Substitutions in a minibinder against an F5/8 type C domain-containing protein

The target is an F5/8 type C domain-containing protein from a Pseudomonadota bacterium, or possibly one domain of it. Its site is a face of β-strands bearing aliphatic and small polar side chains, bordered by loops with aromatic and charged residues. All structures and outcomes described here are computational predictions, not measurements.

Target sequence: MTWKYGEANESVGTLGATWTSGDFRVLGRAGVLLQFVVAANADAVGTIKVQGSNDGTTWDDIEMVLPDGTTSTTYAVASGVNSSFSALVGWYSRIRVVYTRTSGGAAATLSVVACRSRE

Starting 66-residue minibinder: SEIEDLLDELARLLKKAGKEEIKAFLLDMNKLFAKYPGKVDAKDFKKEFKKILKKHLKKVKKKLSQ

Co-folded model of the target and the binder:
Amino acid sequence: MTWKYGEANESVGTLGATWTSGDFRVLGRAGVLLQFVVAANADAVGTIKVQGSNDGTTWDDIEMVLPDGTTSTTYAVASGVNSSFSALVGWYSRIRVVYTRTSGGAAATLSVVACRSRE
Amino acid sequence: SEIEDLLDELARLLKKAGKEEIKAFLLDMNKLFAKYPGKVDAKDFKKEFKKILKKHLKKVKKKLSQ
């Protein structure tokens, strides 16, 4: 999957299971800013990480700016809380999202909005 | 496009400038995202986005030149 400016991916995944996303290609530009959106969160508890790689095997944790204005490589999803956070990811050739479920989350979604220009 | 070029240049400089400069940029972006939920193609979003990009480019260029 490749993000284009202004396109929201409908869902990276639901928060009702632990998962690692497929690889998202970053097309050779440093200026790739992503907003991640947690929506429809009735009861999800878990953690989100965004990871980047240049070789597809070694994955670095990417630092995010969280809704409270702090920075971390891990975002804690709280029950009943919809939220968003963001990261610059363009220093990697590919990224992935890792969700680790603690509880709930069957209705909750994680989606992405990309702020990079196409062409 | 101007936004693409500005963001690309800023991201390259932010990598050199460090975590505090990256955080400051992303804090401004989180505020903008909250103001225009899901509307990154809107004219007003793009206008404000350009302003944030230029602000941080100026700041980071000044820091890196010292």
């Amino acid at each position: 999957m490749t993000w284009k400016y202004g396109e929201a991916n409908e869902s990276v995944g639901t928060l009702g299971a632990t998962w690692t996303s497929g690889d998202f290609r970053v097309l050779g530009r440093a200026g790739v800013l992503l907003q991640f959106v947690v929506a429809a969160n009735a009861d999800a508890v878990g953690t989100i990480k965004v990871q980047g790689s240049n070789d597809g095997t070694t994955w670095d944790d990417i630092e995010m700016v969280l809704p409270d204005g702090t920075t971390s490589t891990t975002y804690a999803v709280a029950s009943g809380v919809n939220s968003s956070f963001s990261a610059l990811v363009g220093w990697y050739s590919r990224i992935r999202v890792v969700y680790t479920r603690t509880s709930g989350g069957a209705a909750a979604t994680l989606s992405v909005v990309a702020c990079r220009s196409r062409e | 496009s101007e936004i693409e070029d500005l963001l690309d240049e800023l991201a390259r400089l932010l990598k050199k400038a460090g975590k505090e400069e990256i955080k400051a940029f992303l804090l401004d972006m989180n505020k903008l995202f909250a103001k225009y939920p899901g509307k990154v193609d809107a004219k007003d979003f793009k206008k404000e986005f350009k302003k944030i990009l230029k602000k941080h480019l100026k700041k980071v260029k000044k820091k890196l030149s010292q």

Initially, binder helix 1 lies along target R29, A30, G31 and S117, helix 2 crosses the strands, and the following loop and helix 3 reach target Y5 and C115. Each mutant is made from, and compared with, the template, meaning the best design so far.

(1) L26A, in helix 2, is predicted to be deleterious. The leucine rests against target V65 and A87, whereas with alanine the binder cannot be placed reliably. A methyl group is probably too small to cover this nonpolar patch.

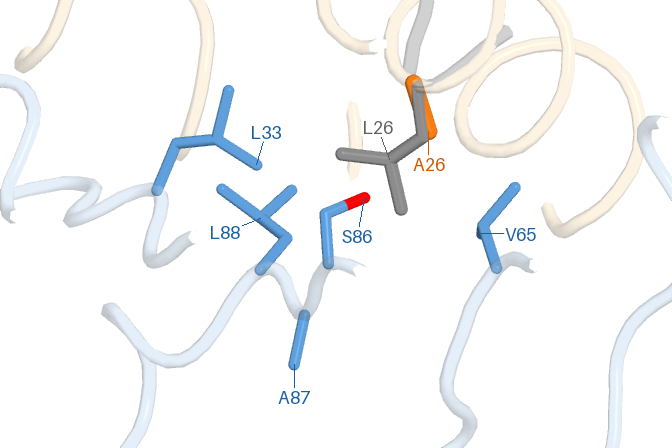
L26A beside target L33, V65, S86, A87 and L88, with the old side chain gray, the new one orange and target residues blue. Here and below, any dashes link polar atoms that lie close in one sampled model; the text counts only contacts that most of the models share.

(2) G38L, in the loop after helix 2, comes out ahead in the prediction and enters the template. Glycine has no stable partner, while leucine reaches target V37, plausibly extending the hydrophobic interface. Elsewhere, binder I3 gains target S117, while binder A11 and F45 lose target A30 and C115, respectively.

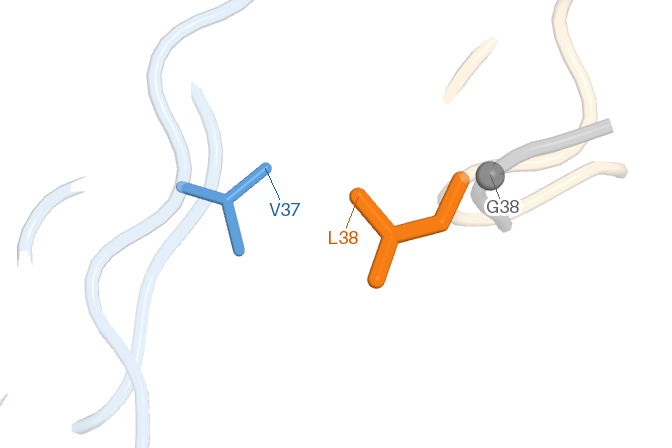
G38L with target V37.

(3) K46M, in helix 3, comes out behind in the prediction. The lysine forms a salt bridge with target E119, and uncharged methionine finds no lasting contact in its place. Losing that charge pair may explain the result, although binder F25 and F33 also lose some packing.

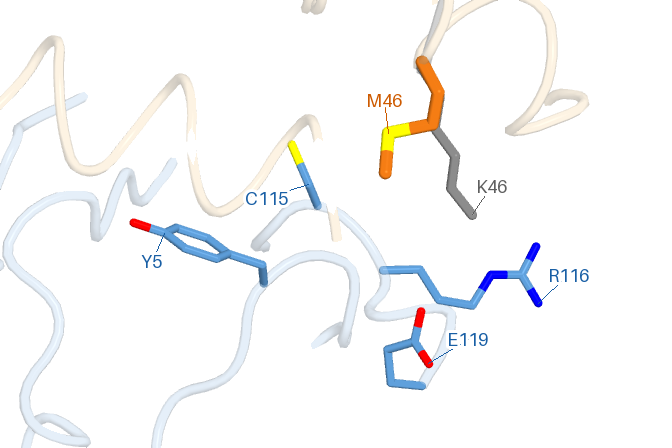
K46M with target Y5, C115, R116 and E119.

(4) L38F is predicted to be deleterious. Phenylalanine keeps the loop's contact with target V37 and adds target N9 and V113, so these contacts do not explain the decline. The rigid ring may fit less comfortably than leucine.

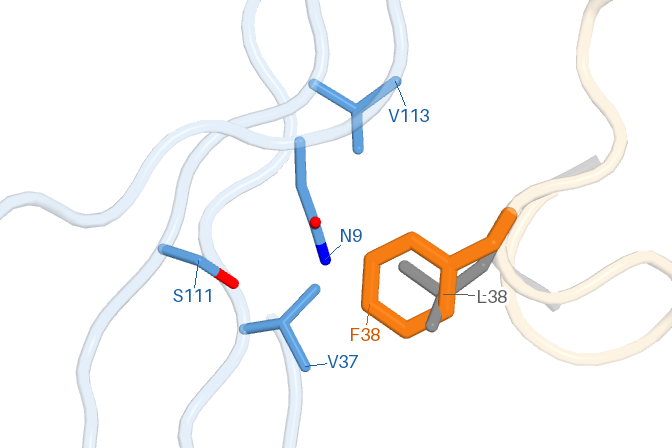
L38F among target N9, V37, S111 and V113.

(5) The prediction places L38H behind the template. Histidine gives up leucine's contact with target V37, presumably because a polar ring is a poor partner for valine.

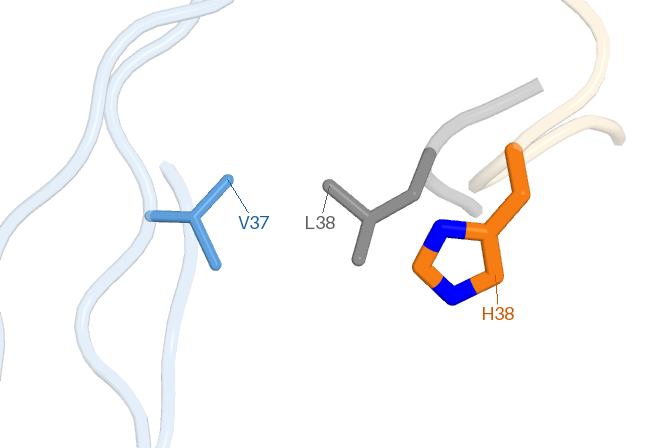
L38H with target V37.

(6) K19D+K23R+L26F+V40Y, spanning helix 2 and the loop, is predicted to be strongly deleterious. In the template, binder K19 pairs with target E63, binder K23 meets target T71, and binder L26 and V40 cover largely nonpolar strand residues. The mutant has no dependable binding geometry. Charge repulsion and crowding by the larger rings are both plausible, but their effects cannot be separated.

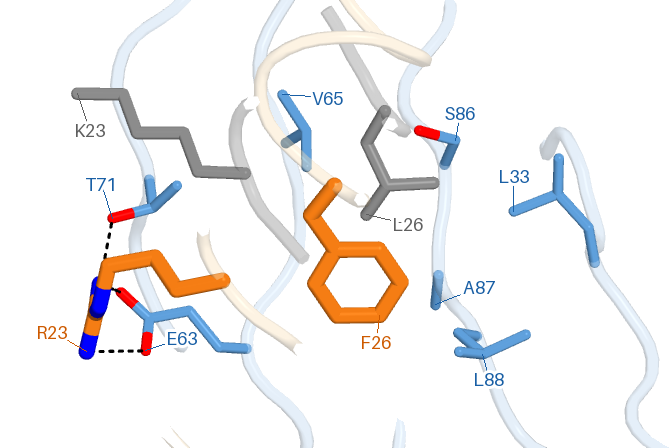
L26F and K23R with target L33, E63, V65, T71, S86, A87 and L88.

(7) E4Q, in helix 1, is predicted to be neutral and is not retained. Both side chains lie against target R116 and S117, and glutamine adds a hydrogen bond to the latter's backbone. The negative charge appears dispensable in this template.

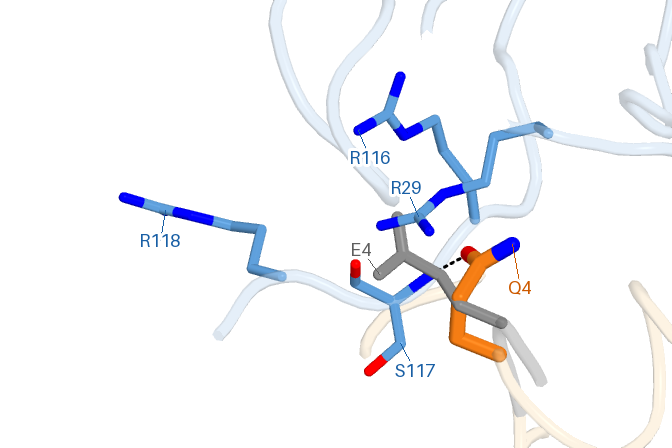
E4Q near target R29, R116, S117 and R118.

(8) K23E, in helix 2, falls behind in the prediction. Glutamate preserves lysine's contact with target T71 and adds a hydrogen bond to it, but brings a negative charge close to target E63. Repulsion probably outweighs the new bond.

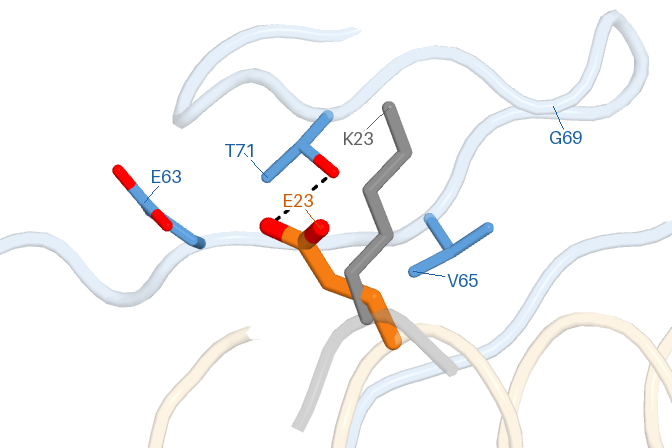
K23E with target E63, V65, G69 and T71.

(9) F25Y+F33Q+L38Q+K46V comes out far behind in the prediction. The template's two phenylalanines share target L33, its leucine meets target V37, and its lysine pairs with target E119. No reliable complex emerges for the mutant. Making the hydrophobic face more polar while removing a salt bridge is a likely cause, though no single substitution can be blamed.

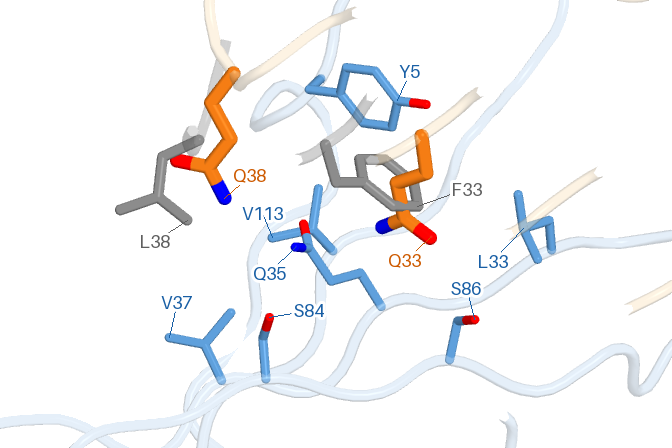
F33Q and L38Q with target Y5, L33, Q35, V37, S84, S86 and V113.

(10) F33L, in helix 2, is predicted to be deleterious. The phenylalanine spans target L33, Q35, S86 and C115, and replacing it leaves the binder's placement uncertain. Hydrophobicity alone seems insufficient here, perhaps because a broad, flat ring covers neighboring strands better.

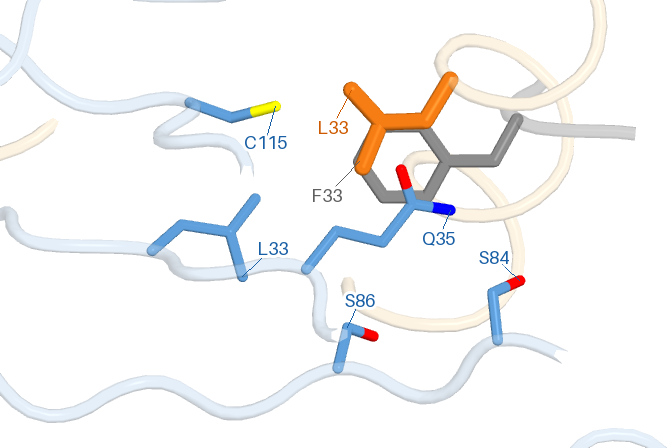
Binder F33L with target L33, Q35, S84, S86 and C115.

(11) D8G, in helix 1, is predicted to be beneficial and is carried forward. Aspartate contacts target A30 and hydrogen-bonds to the backbone of target G31, whereas glycine only grazes target A30, S117 and R118. The binder shifts: its L7 gains target C115 and S117, and its E4 forms a salt bridge with target R118, while its I3, F25 and F33 lose some packing. Removing the side chain may let the helix settle more favorably, despite glycine's low helix propensity.

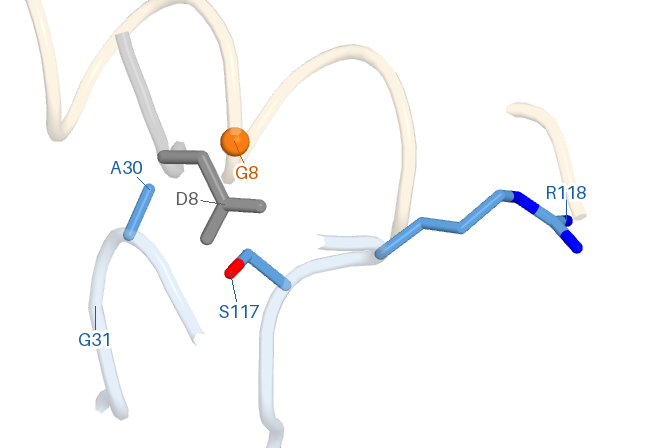
D8G near target A30, G31, S117 and R118.

(12) K46M, made on the template containing G8, comes out ahead in the prediction and is kept. Here the lysine has already lost its salt bridge to target E119, which probably removes the cost seen in mutant 3. Methionine merely brushes target W3, and binder E4 loses its bridge to target R118, so the contacts leave the gain itself unexplained.

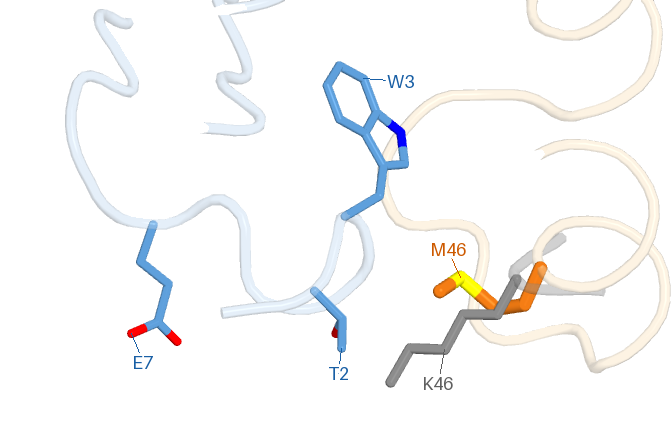
K46M with target T2, W3 and E7.

(13) L7R, in helix 1, is predicted to be strongly deleterious. Leucine nestles among target L33, C115, R116 and S117, and the arginine mutant cannot be positioned with confidence. Burying a positive charge beside an arginine-bearing stretch of the target is likely to be costly.

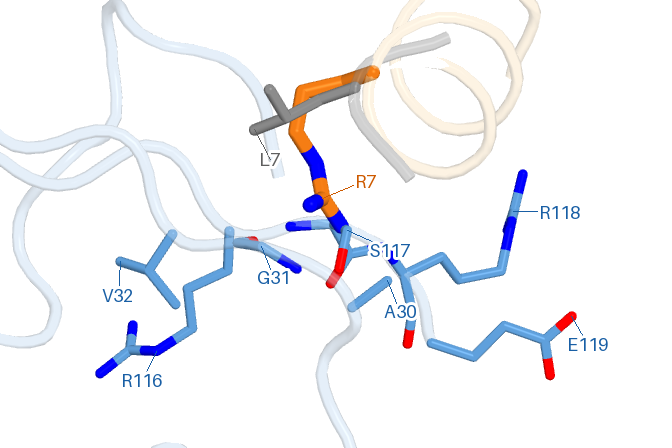
L7R overlaid on the template's pose, with target A30, G31, V32 and R116 to E119.

(14) The prediction puts L7W far behind the template. Leucine's packing around target L33 and C115 gives way to an ill-defined complex. Because tryptophan is also hydrophobic, the result suggests a limit on size or shape.

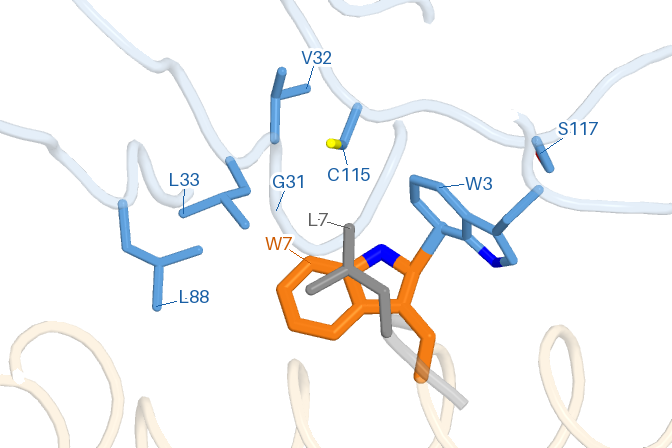
L7W among target W3, G31, V32, L33, L88, C115 and S117.

(15) F49D, in helix 3, is predicted to be strongly deleterious. Phenylalanine covers target L33 and C115, and no convincing arrangement is found with aspartate. A short, charged side chain presumably suits neither this nonpolar patch nor the packing between the binder's helices.

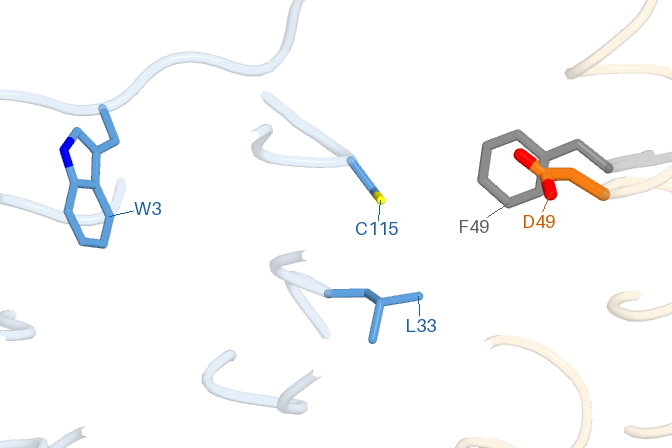
F49D with target W3, L33 and C115.

(16) D5N+K23Y+F33I+L38Q comes out far behind in the prediction. In the template, binder D5 forms a salt bridge with target R118, and the other three residues together touch target W3, Q35, V37, T71 and S86. The mutant's binding mode is unresolved. This agrees with earlier sensitivity at binder positions 33 and 38, without isolating either.

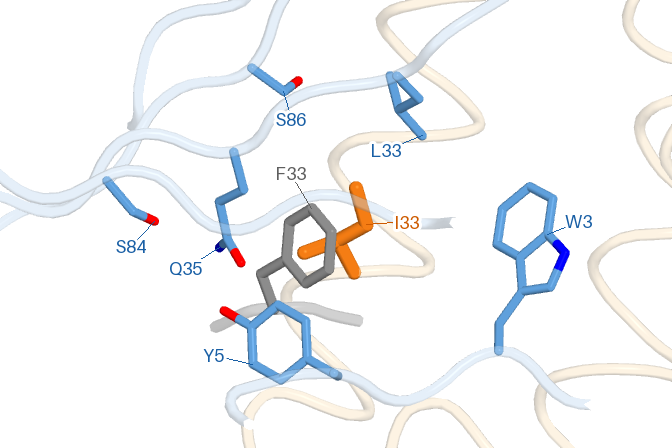
F33I with target W3, Y5, L33, Q35, S84 and S86.

(17) K15R+A24D+D41E+A42E is predicted to be beneficial and becomes the template. In helix 1, arginine keeps lysine's contact with target W91, adds target G90 and hydrogen-bonds to the backbone of target A30. Binder E41, in the loop, now skims target Y5, while binder positions 24 and 42 have no consistent target contact before or after. Binder F33 regains target L33, and binder A11 loses target A30. K15R changes the contacts most visibly, but the gain can be assigned only to the whole set.

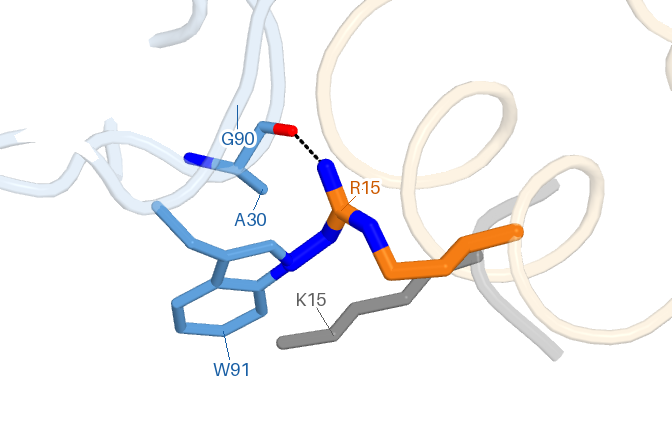
K15R with target A30, G90 and W91.

The best design carries D8G+K15R+A24D+G38L+D41E+A42E+K46M and comes out far ahead of the starting design in the prediction, with a confidently modelled interface.

Final sequence: SEIEDLLGELARLLRKAGKEEIKDFLLDMNKLFAKYPLKVEEKDFMKEFKKILKKHLKKVKKKLSQ

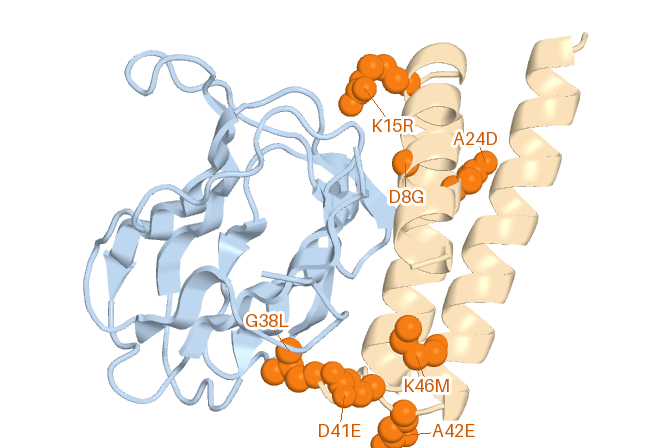
The final complex, with the target pale blue, the binder pale orange and side chains that differ from the start as orange spheres.

Against this target, the predictions favor a hydrophobic face of well-matched side chains. Binder L7 and F49 cover target L33 and C115, binder L26 covers target V65, A87 and L88, and an aromatic ring at binder position 33 spans target L33, Q35 and S86. Beside target V37, leucine at binder position 38 is preferred to glycine, histidine or phenylalanine.

The favored model also has polar contacts, none tested alone: binder D5 with target R118, binder K19 with target E63, binder R15 with the backbone of target A30, and binder N30 with target S86 and nearby backbone. Glycine is preferred to aspartate at binder position 8, and methionine is favored at binder position 46 only in the template where lysine no longer pairs with target E119. In the binder, the predictions disfavor charge at positions 7 and 49, a bulky ring at 7, smaller side chains at 26 and 33, and an acid at 23 near target E63.